# Mutating a minibinder against a carboxypeptidase regulatory-like domain

The target was a carboxypeptidase regulatory-like domain-containing protein from Bacteroidota.

Target sequence: MPFISCSVDSKPESNCYSQTNPPRNNQKVSIEQGLWGDVWFWSGDFMPVGRGTICQVKREVYVYELTTNADVEQIGFTPFYSAINTNLVAMVESDSDGFFQVELEPGDYSLFVKEDGKFYSNFHSSTAIFPVTINSNQVSEVRFDVTYKATF

Starting binder: MEEMKKEVERLYEESFKIYLKYKEYLGVLPHMISQFYIILDGLKKIDKKMSPEKREKLVKEALEAMKKLYKVLKRWEKYIKEMLSQ

Here is the predicted structure of the unmutated complex.
Amino acid sequence: MPFISCSVDSKPESNCYSQTNPPRNNQKVSIEQGLWGDVWFWSGDFMPVGRGTICQVKREVYVYELTTNADVEQIGFTPFYSAINTNLVAMVESDSDGFFQVELEPGDYSLFVKEDGKFYSNFHSSTAIFPVTINSNQVSEVRFDVTYKATF
Amino acid sequence: MEEMKKEVERLYEESFKIYLKYKEYLGVLPHMISQFYIILDGLKKIDKKMSPEKREKLVKEALEAMKKLYKVLKRWEKYIKEMLSQ
């Protein structure tokens, strides 16, 4: 086959919502152990009655061993990181519905997406960055919100 | 530098009070509590071994980050108070 027009650079259409609590896409889960989630990109003004939108997006989702702030190269006082110094376990891409799933061994992990050439994670507990626990024969559920272009 | 550190602490305390009082109305702000941890964790990385100039720069950046968070919370506090008074 010739490679004419084999570029996959066309941007997928994203589903965008004006509500702050968009529906989840859980019926696509087909794994028996691991993690599934949705990646949501927030933009615009979310002050009532703002015109912000929340869009399902394709992003590279990175699963690392459980990661603390001591394990990362934080970019200023932001949820962006230039390096993650724990071990990468898996990488998957969310689809046009923002949906992703990944089979994982039981354990504790941290999630990041690649955003604007950097690692991004906008959820922190007091001890870890975006912690997720995987239990035997269970599928954990997450919502990954990318909010740096939103105003509140 | 001590003045800026005191201001960061003051803004954190005021911001956290707003968050706690109105957290049930702040659902549009996902992971709001995480923003405090991001700033506080960054401050913990300031090391006595750094030059005084670098330490002051980092404290100033933390102050600016905390001011932004405070501004968001004050904006929402005003809105929520107005909504609840009707």
């Amino acid at each position: 086959m010739p490679f004419i027009s084999c570029s996959v650079d066309s941007k997928p259409e994203s589903n965008c919502y004006s509500q702050t609590n968009p529906p989840r896409n859980n019926q696509k889960v087909s794994i028996e152990q691991g993690l599934w989630g949705d990646v949501w990109f927030w933009s615009g003004d979310f002050m009532p009655v703002g015109r912000g939108t929340i869009c399902q997006v394709k992003r590279e989702v990175y699963v690392y061993e459980l990661t603390t702030n001591a394990d990362v190269e934080q970019i200023g006082f932001t949820p962006f990181y230039s390096a993650i110094n724990t071990n990468l376990v898996a990488m998957v891409e969310s689809d046009s519905d923002g949906f992703f799933q990944v089979e994982l061994e039981p354990g504790d992990y941290s999630l990041f997406v690649k955003e604007d050439g950097k690692f991004y994670s906008n959820f922190h507990s007091s001890t870890a960055i975006f912690p997720v626990t995987i239990n035997s024969n269970q599928v954990s559920e997450v919502r990954f919100d990318v909010t740096y272009k939103a105003t509140f | 530098m001590e003045e800026m550190k005191k201001e960061v602490e003051r803004l954190y305390e005021e911001s956290f009070k707003i968050y706690l009082k109105y957290k049930e109305y702040l659902g549009v702000l996902p992971h709001m509590i995480s923003q405090f941890y991001i700033i506080l964790d960054g401050l913990k990385k300031i090391d006595k071994k750094m030059s005084p100039e670098k330490r002051e720069k980092l404290v100033k950046e933390a102050l600016e980050a905390m001011k932004k968070l405070y501004k968001v919370l004050k904006r929402w506090e005003k809105y929520i108070k107005e909504m609840l008074s009707q």

Nothing was measured in a lab: every structure and outcome here was computed.

Design 1. The first mutation was aspartate 41 to tyrosine, in the binder's second helix, where the aspartate rested against the target's Asn69. Adding it was predicted to tighten binding, and this design became the current lead. Tyr41 kept that contact and hydrogen-bonded to the backbone of target Ser126, while binder His31 and Ser34 gained contacts. The longer reach or the loss of a charge may have helped.

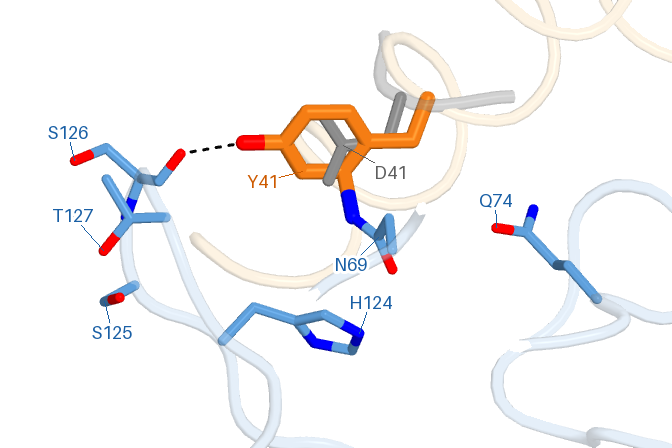
Aspartate 41 to tyrosine near Asn69 and Ser126, with the old side chain gray, the new one orange and target residues blue. Dashes in these pictures mark polar contacts in a single prediction; the text counts only contacts that most of the models share.

Design 2. In the third helix, tyrosine 79, which lay against target Pro48, went to tryptophan. Predicted binding came out about level with the current lead, which stayed. Trp79 touched the same proline, so the larger ring apparently added little.

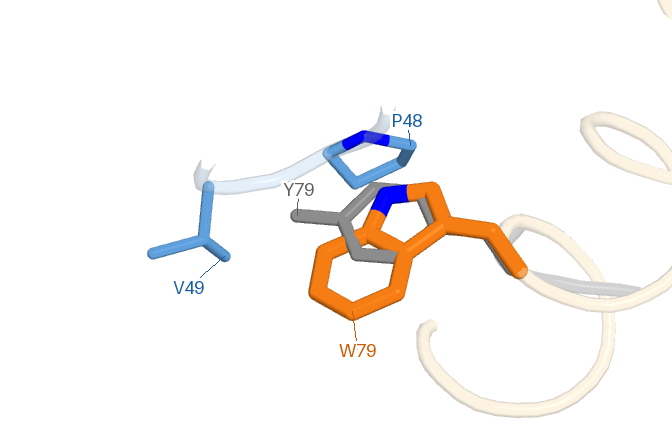
Tyrosine 79 to tryptophan, with target Pro48 and Val49.

Design 3. Glutamate 61, a third-helix neighbor of target Phe77, was changed to isoleucine. In the model, this appeared to impair binding severely. Ile61 still met Phe77, but the binder's loop rearranged, with Leu29, Pro30 and His31 losing their hold on target Phe152, Trp42 and Asn122, respectively. The local contacts did not explain why.

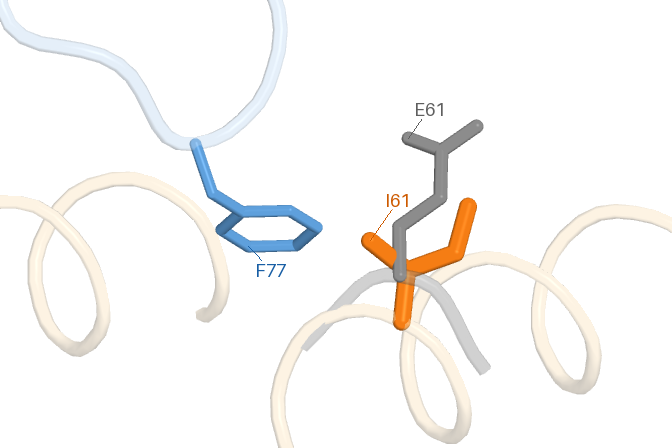
Glutamate 61 to isoleucine beside target Phe77.

Design 4. Next came arginine 75 to leucine, also in the third helix. The arginine touched target Met47 and Phe152 and hydrogen-bonded to the latter's backbone. With leucine installed, the design was expected to be a far inferior binder. Leu75 kept only Met47, and the same loop contacts disappeared. Leucine probably lacked the reach and polar tip to engage Phe152.

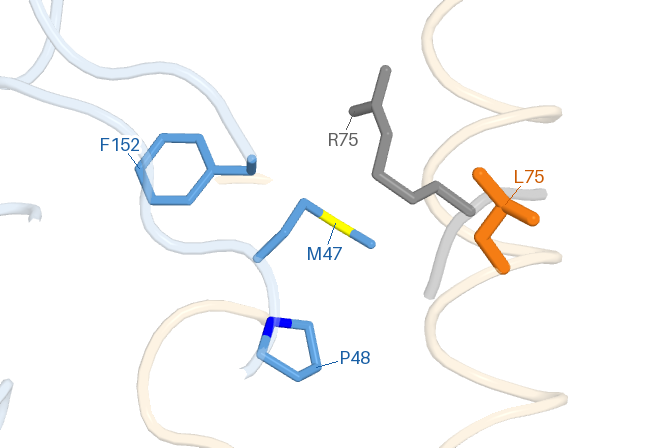
Arginine 75 to leucine, with target Met47, Pro48 and Phe152.

Design 5. The same link to Met47 and Phe152 was altered by mutating arginine 75 to glutamate. The modeled binder engaged the target less well than the current lead did. Glu75 made no lasting contact, and binder Ser34 and Tyr41 lost hydrogen bonds to the target backbone. Reversing the charge cost less than leucine had, so charge alone seemed an incomplete explanation.

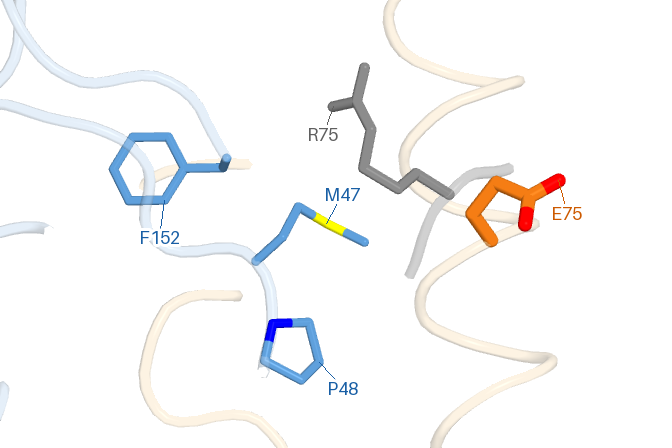
Arginine 75 to glutamate, with target Met47, Pro48 and Phe152.

Design 6. The lead's tyrosine 41, which touched target Asn69 and bonded to the Ser126 backbone, went to arginine. All told, this variant was predicted to bind much more weakly. Arg41 hydrogen-bonded to target Asn69 and Tyr81 and leaned on His124, but the Ser126 bond and several of the binder's loop contacts vanished. Since aspartate had also trailed tyrosine, this spot may disfavor either charge.

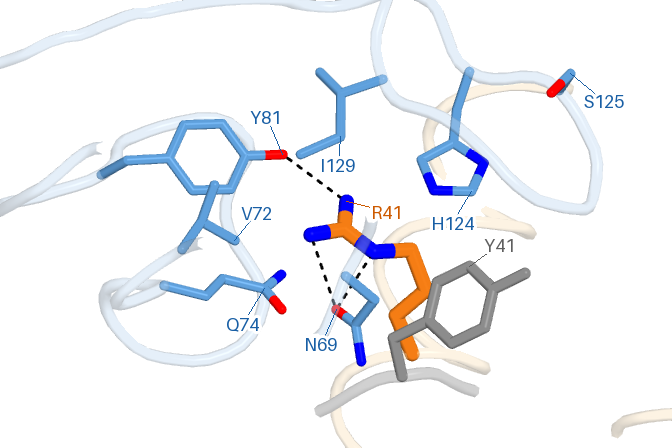
Tyrosine 41 to arginine among target Asn69, Tyr81 and His124.

Design 7. Back beside target Phe77, the binder's glutamate 61 was mutated to tyrosine. The change was expected to weaken binding greatly. Tyr61 still touched Phe77, yet binder Leu29 and Pro30 again lost their partners. With both isoleucine and tyrosine faring badly, the glutamate's charge or flexibility may have mattered in ways the contacts did not reveal.

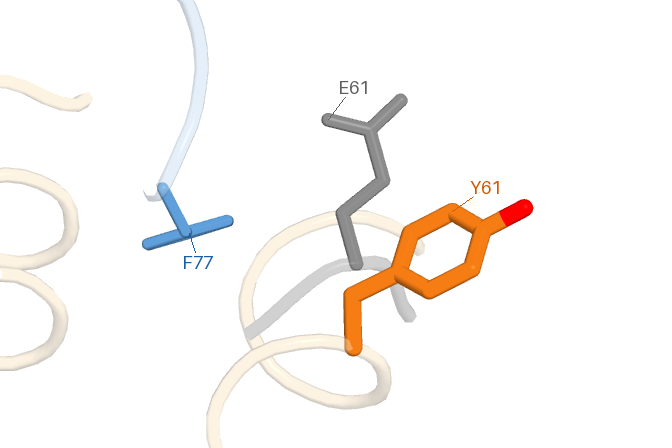
Glutamate 61 to tyrosine beside target Phe77.

Design 8. Arginine 75 to isoleucine again replaced the side chain spanning target Met47 and Phe152. On predicted binding, the current lead had a large advantage. Like leucine, Ile75 reached only Met47, and the binder's loop traded its usual contacts for others. Every replacement here had lost Phe152, suggesting that arginine's long, polar side chain suited this site.

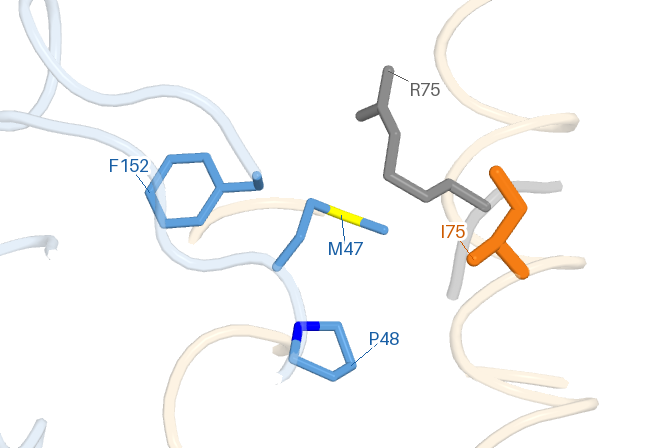
Arginine 75 to isoleucine, with target Met47, Pro48 and Phe152.

Design 9. In the second helix, isoleucine 39, which only grazed target Phe77, became asparagine. This appeared to damage modeled binding badly. No reliable bound arrangement emerged, so there were no new contacts to read. Asparagine is polar and a poor helix former, and it may have disturbed the binder's own packing.

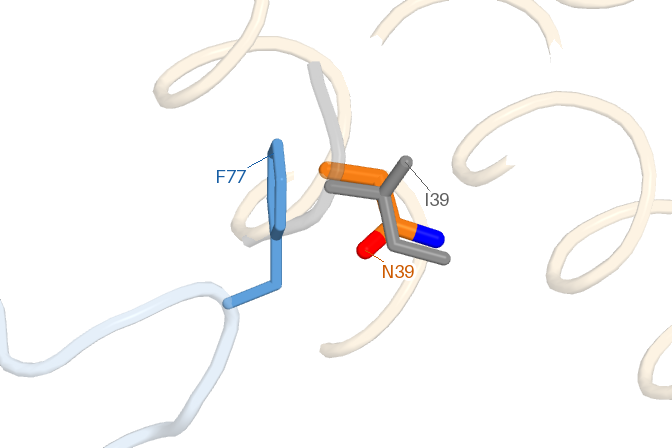
Isoleucine 39 to asparagine near target Phe77.

Design 10. One turn along, leucine 43, which packed against target Phe77, was changed to phenylalanine. The result was predicted to be a superior binder and became the current lead. Phe43 itself only brushed Phe77, but binder Leu58 now met that ring and Lys45 gained a hydrogen bond to target Asn69, although His31 and Ser34 lost some contacts. The benefit was probably indirect, through repacking of the helices.

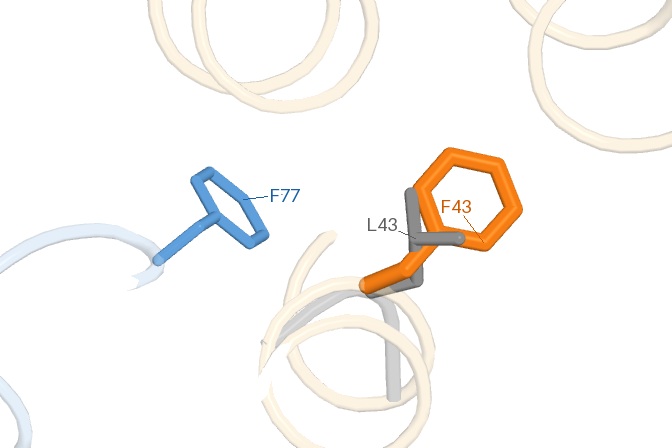
Leucine 43 to phenylalanine near target Phe77.

Design 11. Glycine 42, in light contact with target Gln74 and Phe77 from the second helix, went to serine. With serine in place, predicted engagement was far worse than the lead's. The model could not place the binder with confidence. One possibility is that a hydroxyl was unwelcome so close to the aromatic ring.

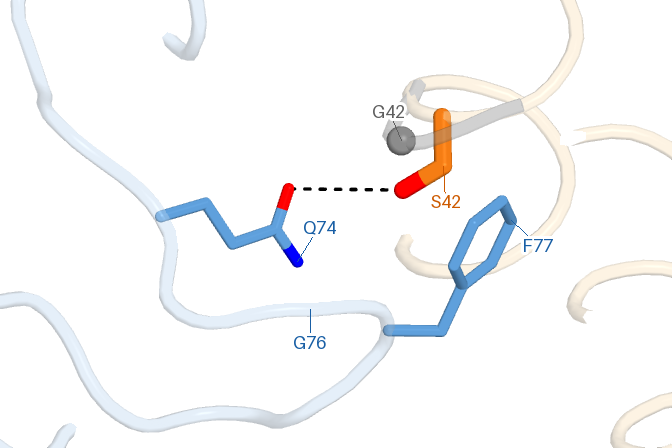
Glycine 42 to serine, with target Gln74, Gly76 and Phe77.

Design 12. This design paired histidine 31 to leucine, in the loop, with leucine 58 to alanine, in the third helix. His31 touched target Asn122 and Phe123 and hydrogen-bonded to Asp145, while Leu58 lay on Phe77. Overall, the variant was computed to bind more weakly. Both new side chains made only faint contact. The lost hydrogen bond, the reduced cover on Phe77, or both could have been responsible.

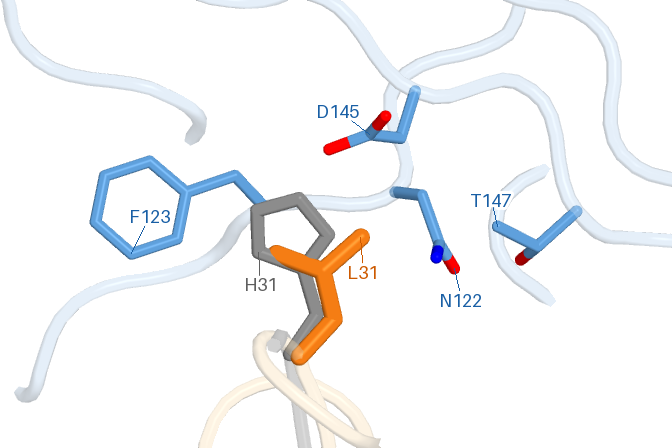
Histidine 31 to leucine, with target Asn122, Phe123, Asp145 and Thr147.

Design 13. Serine 34 to leucine changed a second-helix residue that nestled against target Phe123 and His124 and bonded to the His124 backbone. The mutation was expected to loosen binding. Leu34 touched target Pro79, Asn122 and Phe123 but could not make that bond, and binder His31 and Gln35 lost their links to Asn122. A small, polar side chain seemed the better fit.

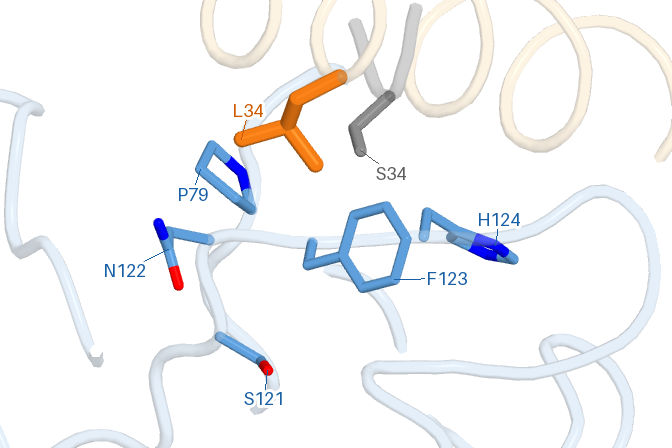
Serine 34 to leucine among target Pro79, Asn122, Phe123 and His124.

Design 14. Valine 28 to tyrosine came together with isoleucine 39 to leucine. The valine, in the loop, touched target Thr20, and the isoleucine skimmed Phe77. Against the current lead, the prediction was roughly a tie, so neither was kept. Tyr28 lay on target Phe46 and bonded to its backbone, and Leu39 settled against Phe77. Losses elsewhere, including binder Arg75's hydrogen bond to Phe152, may have offset those gains.

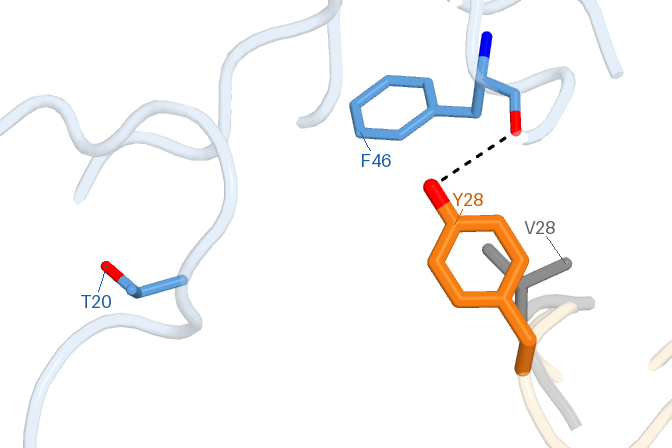
Valine 28 to tyrosine, with target Thr20 and Phe46.

Design 15. Tyrosine 37 to tryptophan was combined with leucine 58 to isoleucine. Tyr37 lay along target His124, Ser125 and Ser126 from the second helix, and Leu58 touched Phe77. As modeled, the pair appeared to impair binding heavily. Both replacements kept their partners, but binder Tyr41, Lys45 and Tyr79 lost contacts with target His124, Asn69 and Met47, respectively. The altered shapes may have shifted the helices, though neither mutation could be singled out.

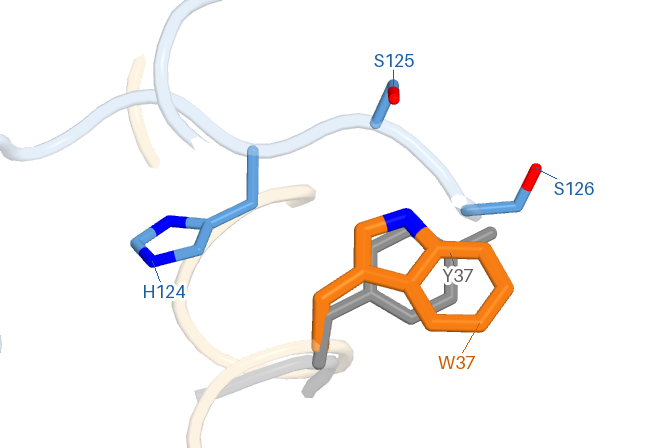
Tyrosine 37 to tryptophan along target His124, Ser125 and Ser126.

Design 16. Glutamate 13 to asparagine accompanied glycine 42 to proline. Glu13, in the first helix, had no stable target contact, and Gly42 lightly touched Gln74 and Phe77. With both installed, the design was predicted to be a better binder, and it became the current lead. Asn13 made no stable contact either, while Pro42 packed against both target residues and binder Leu58 left Phe77. Proline usually strains a helix, but its nonpolar ring may have suited this spot where serine did not. Neither mutation was tested alone, so credit could not be assigned.

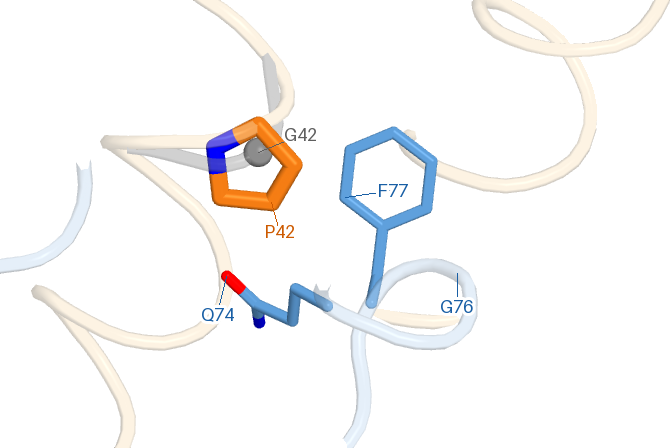
Glycine 42 to proline, with target Gln74, Gly76 and Phe77.

Design 17. Tyrosine 41 to alanine removed a side chain that touched target Asn69 and His124 and bonded to the Ser126 backbone. In the prediction, the target was engaged about as well as by the current lead, which was retained. Ala41 kept only Asn69. The ring and its hydrogen bond thus looked dispensable in this lead, hinting that the earlier gain came from removing aspartate.

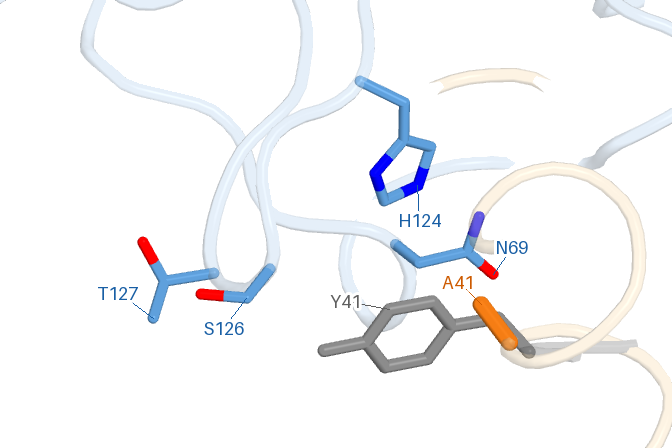
Tyrosine 41 to alanine, with target Asn69, His124 and Ser126.

Design 18. Alanine 62, facing target Phe77 from the third helix, was mutated to valine. On balance, the variant was predicted to bind more weakly. Val62 still touched Phe77, while binder Tyr41 lost contact with target His124. The branched side chain may have crowded a snug space.

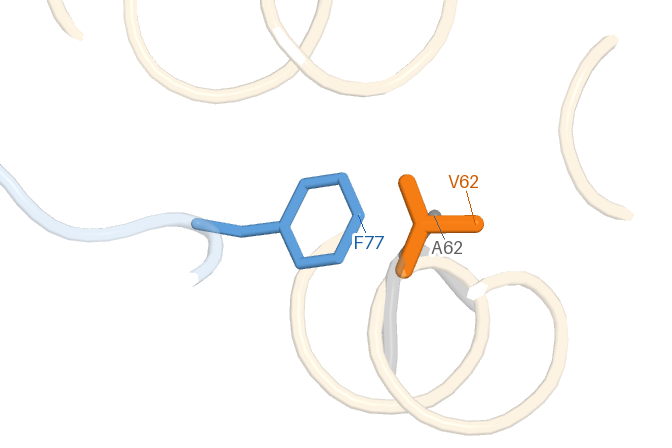
Alanine 62 to valine beside target Phe77.

The best binder overall was design 16, which carried glutamate 13 to asparagine, aspartate 41 to tyrosine, glycine 42 to proline and leucine 43 to phenylalanine. It was predicted to bind far better than the starting design, with a confidently modeled interface.

Final binder: MEEMKKEVERLYNESFKIYLKYKEYLGVLPHMISQFYIILYPFKKIDKKMSPEKREKLVKEALEAMKKLYKVLKRWEKYIKEMLSQ

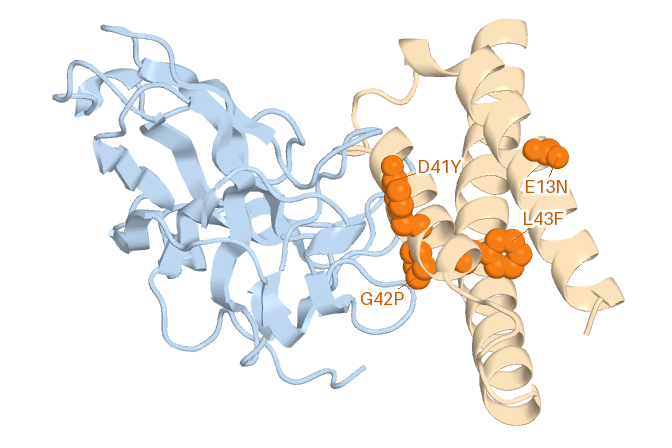
The final complex, with the target pale blue, the binder pale orange and the mutated side chains as orange spheres.

The predictions favored a close fit around the target's Phe77: glutamate at binder position 61, alanine at 62, phenylalanine nearby at 43 and proline at 42, the last tested only alongside Asn13. Position 39 appeared to need a hydrophobic side chain. Along the target's Asn122 to Ser126 stretch, they favored a small hydrogen-bonding serine at 34 and an uncharged residue at 41, with Tyr37 and Ile38 supplying packing.

Near target Met47, Pro48 and Phe152, the models preferred arginine at binder position 75 and accepted tyrosine or tryptophan at 79. They also favored keeping the binder's Leu29 and Pro30 against target Phe152 and Trp42, since many of the largest predicted losses dislodged that loop. The changes to avoid were a charge at 41, asparagine at 39, serine at 42, added bulk at 34 or 62, and swapping Glu61 or Arg75 for a hydrophobic residue.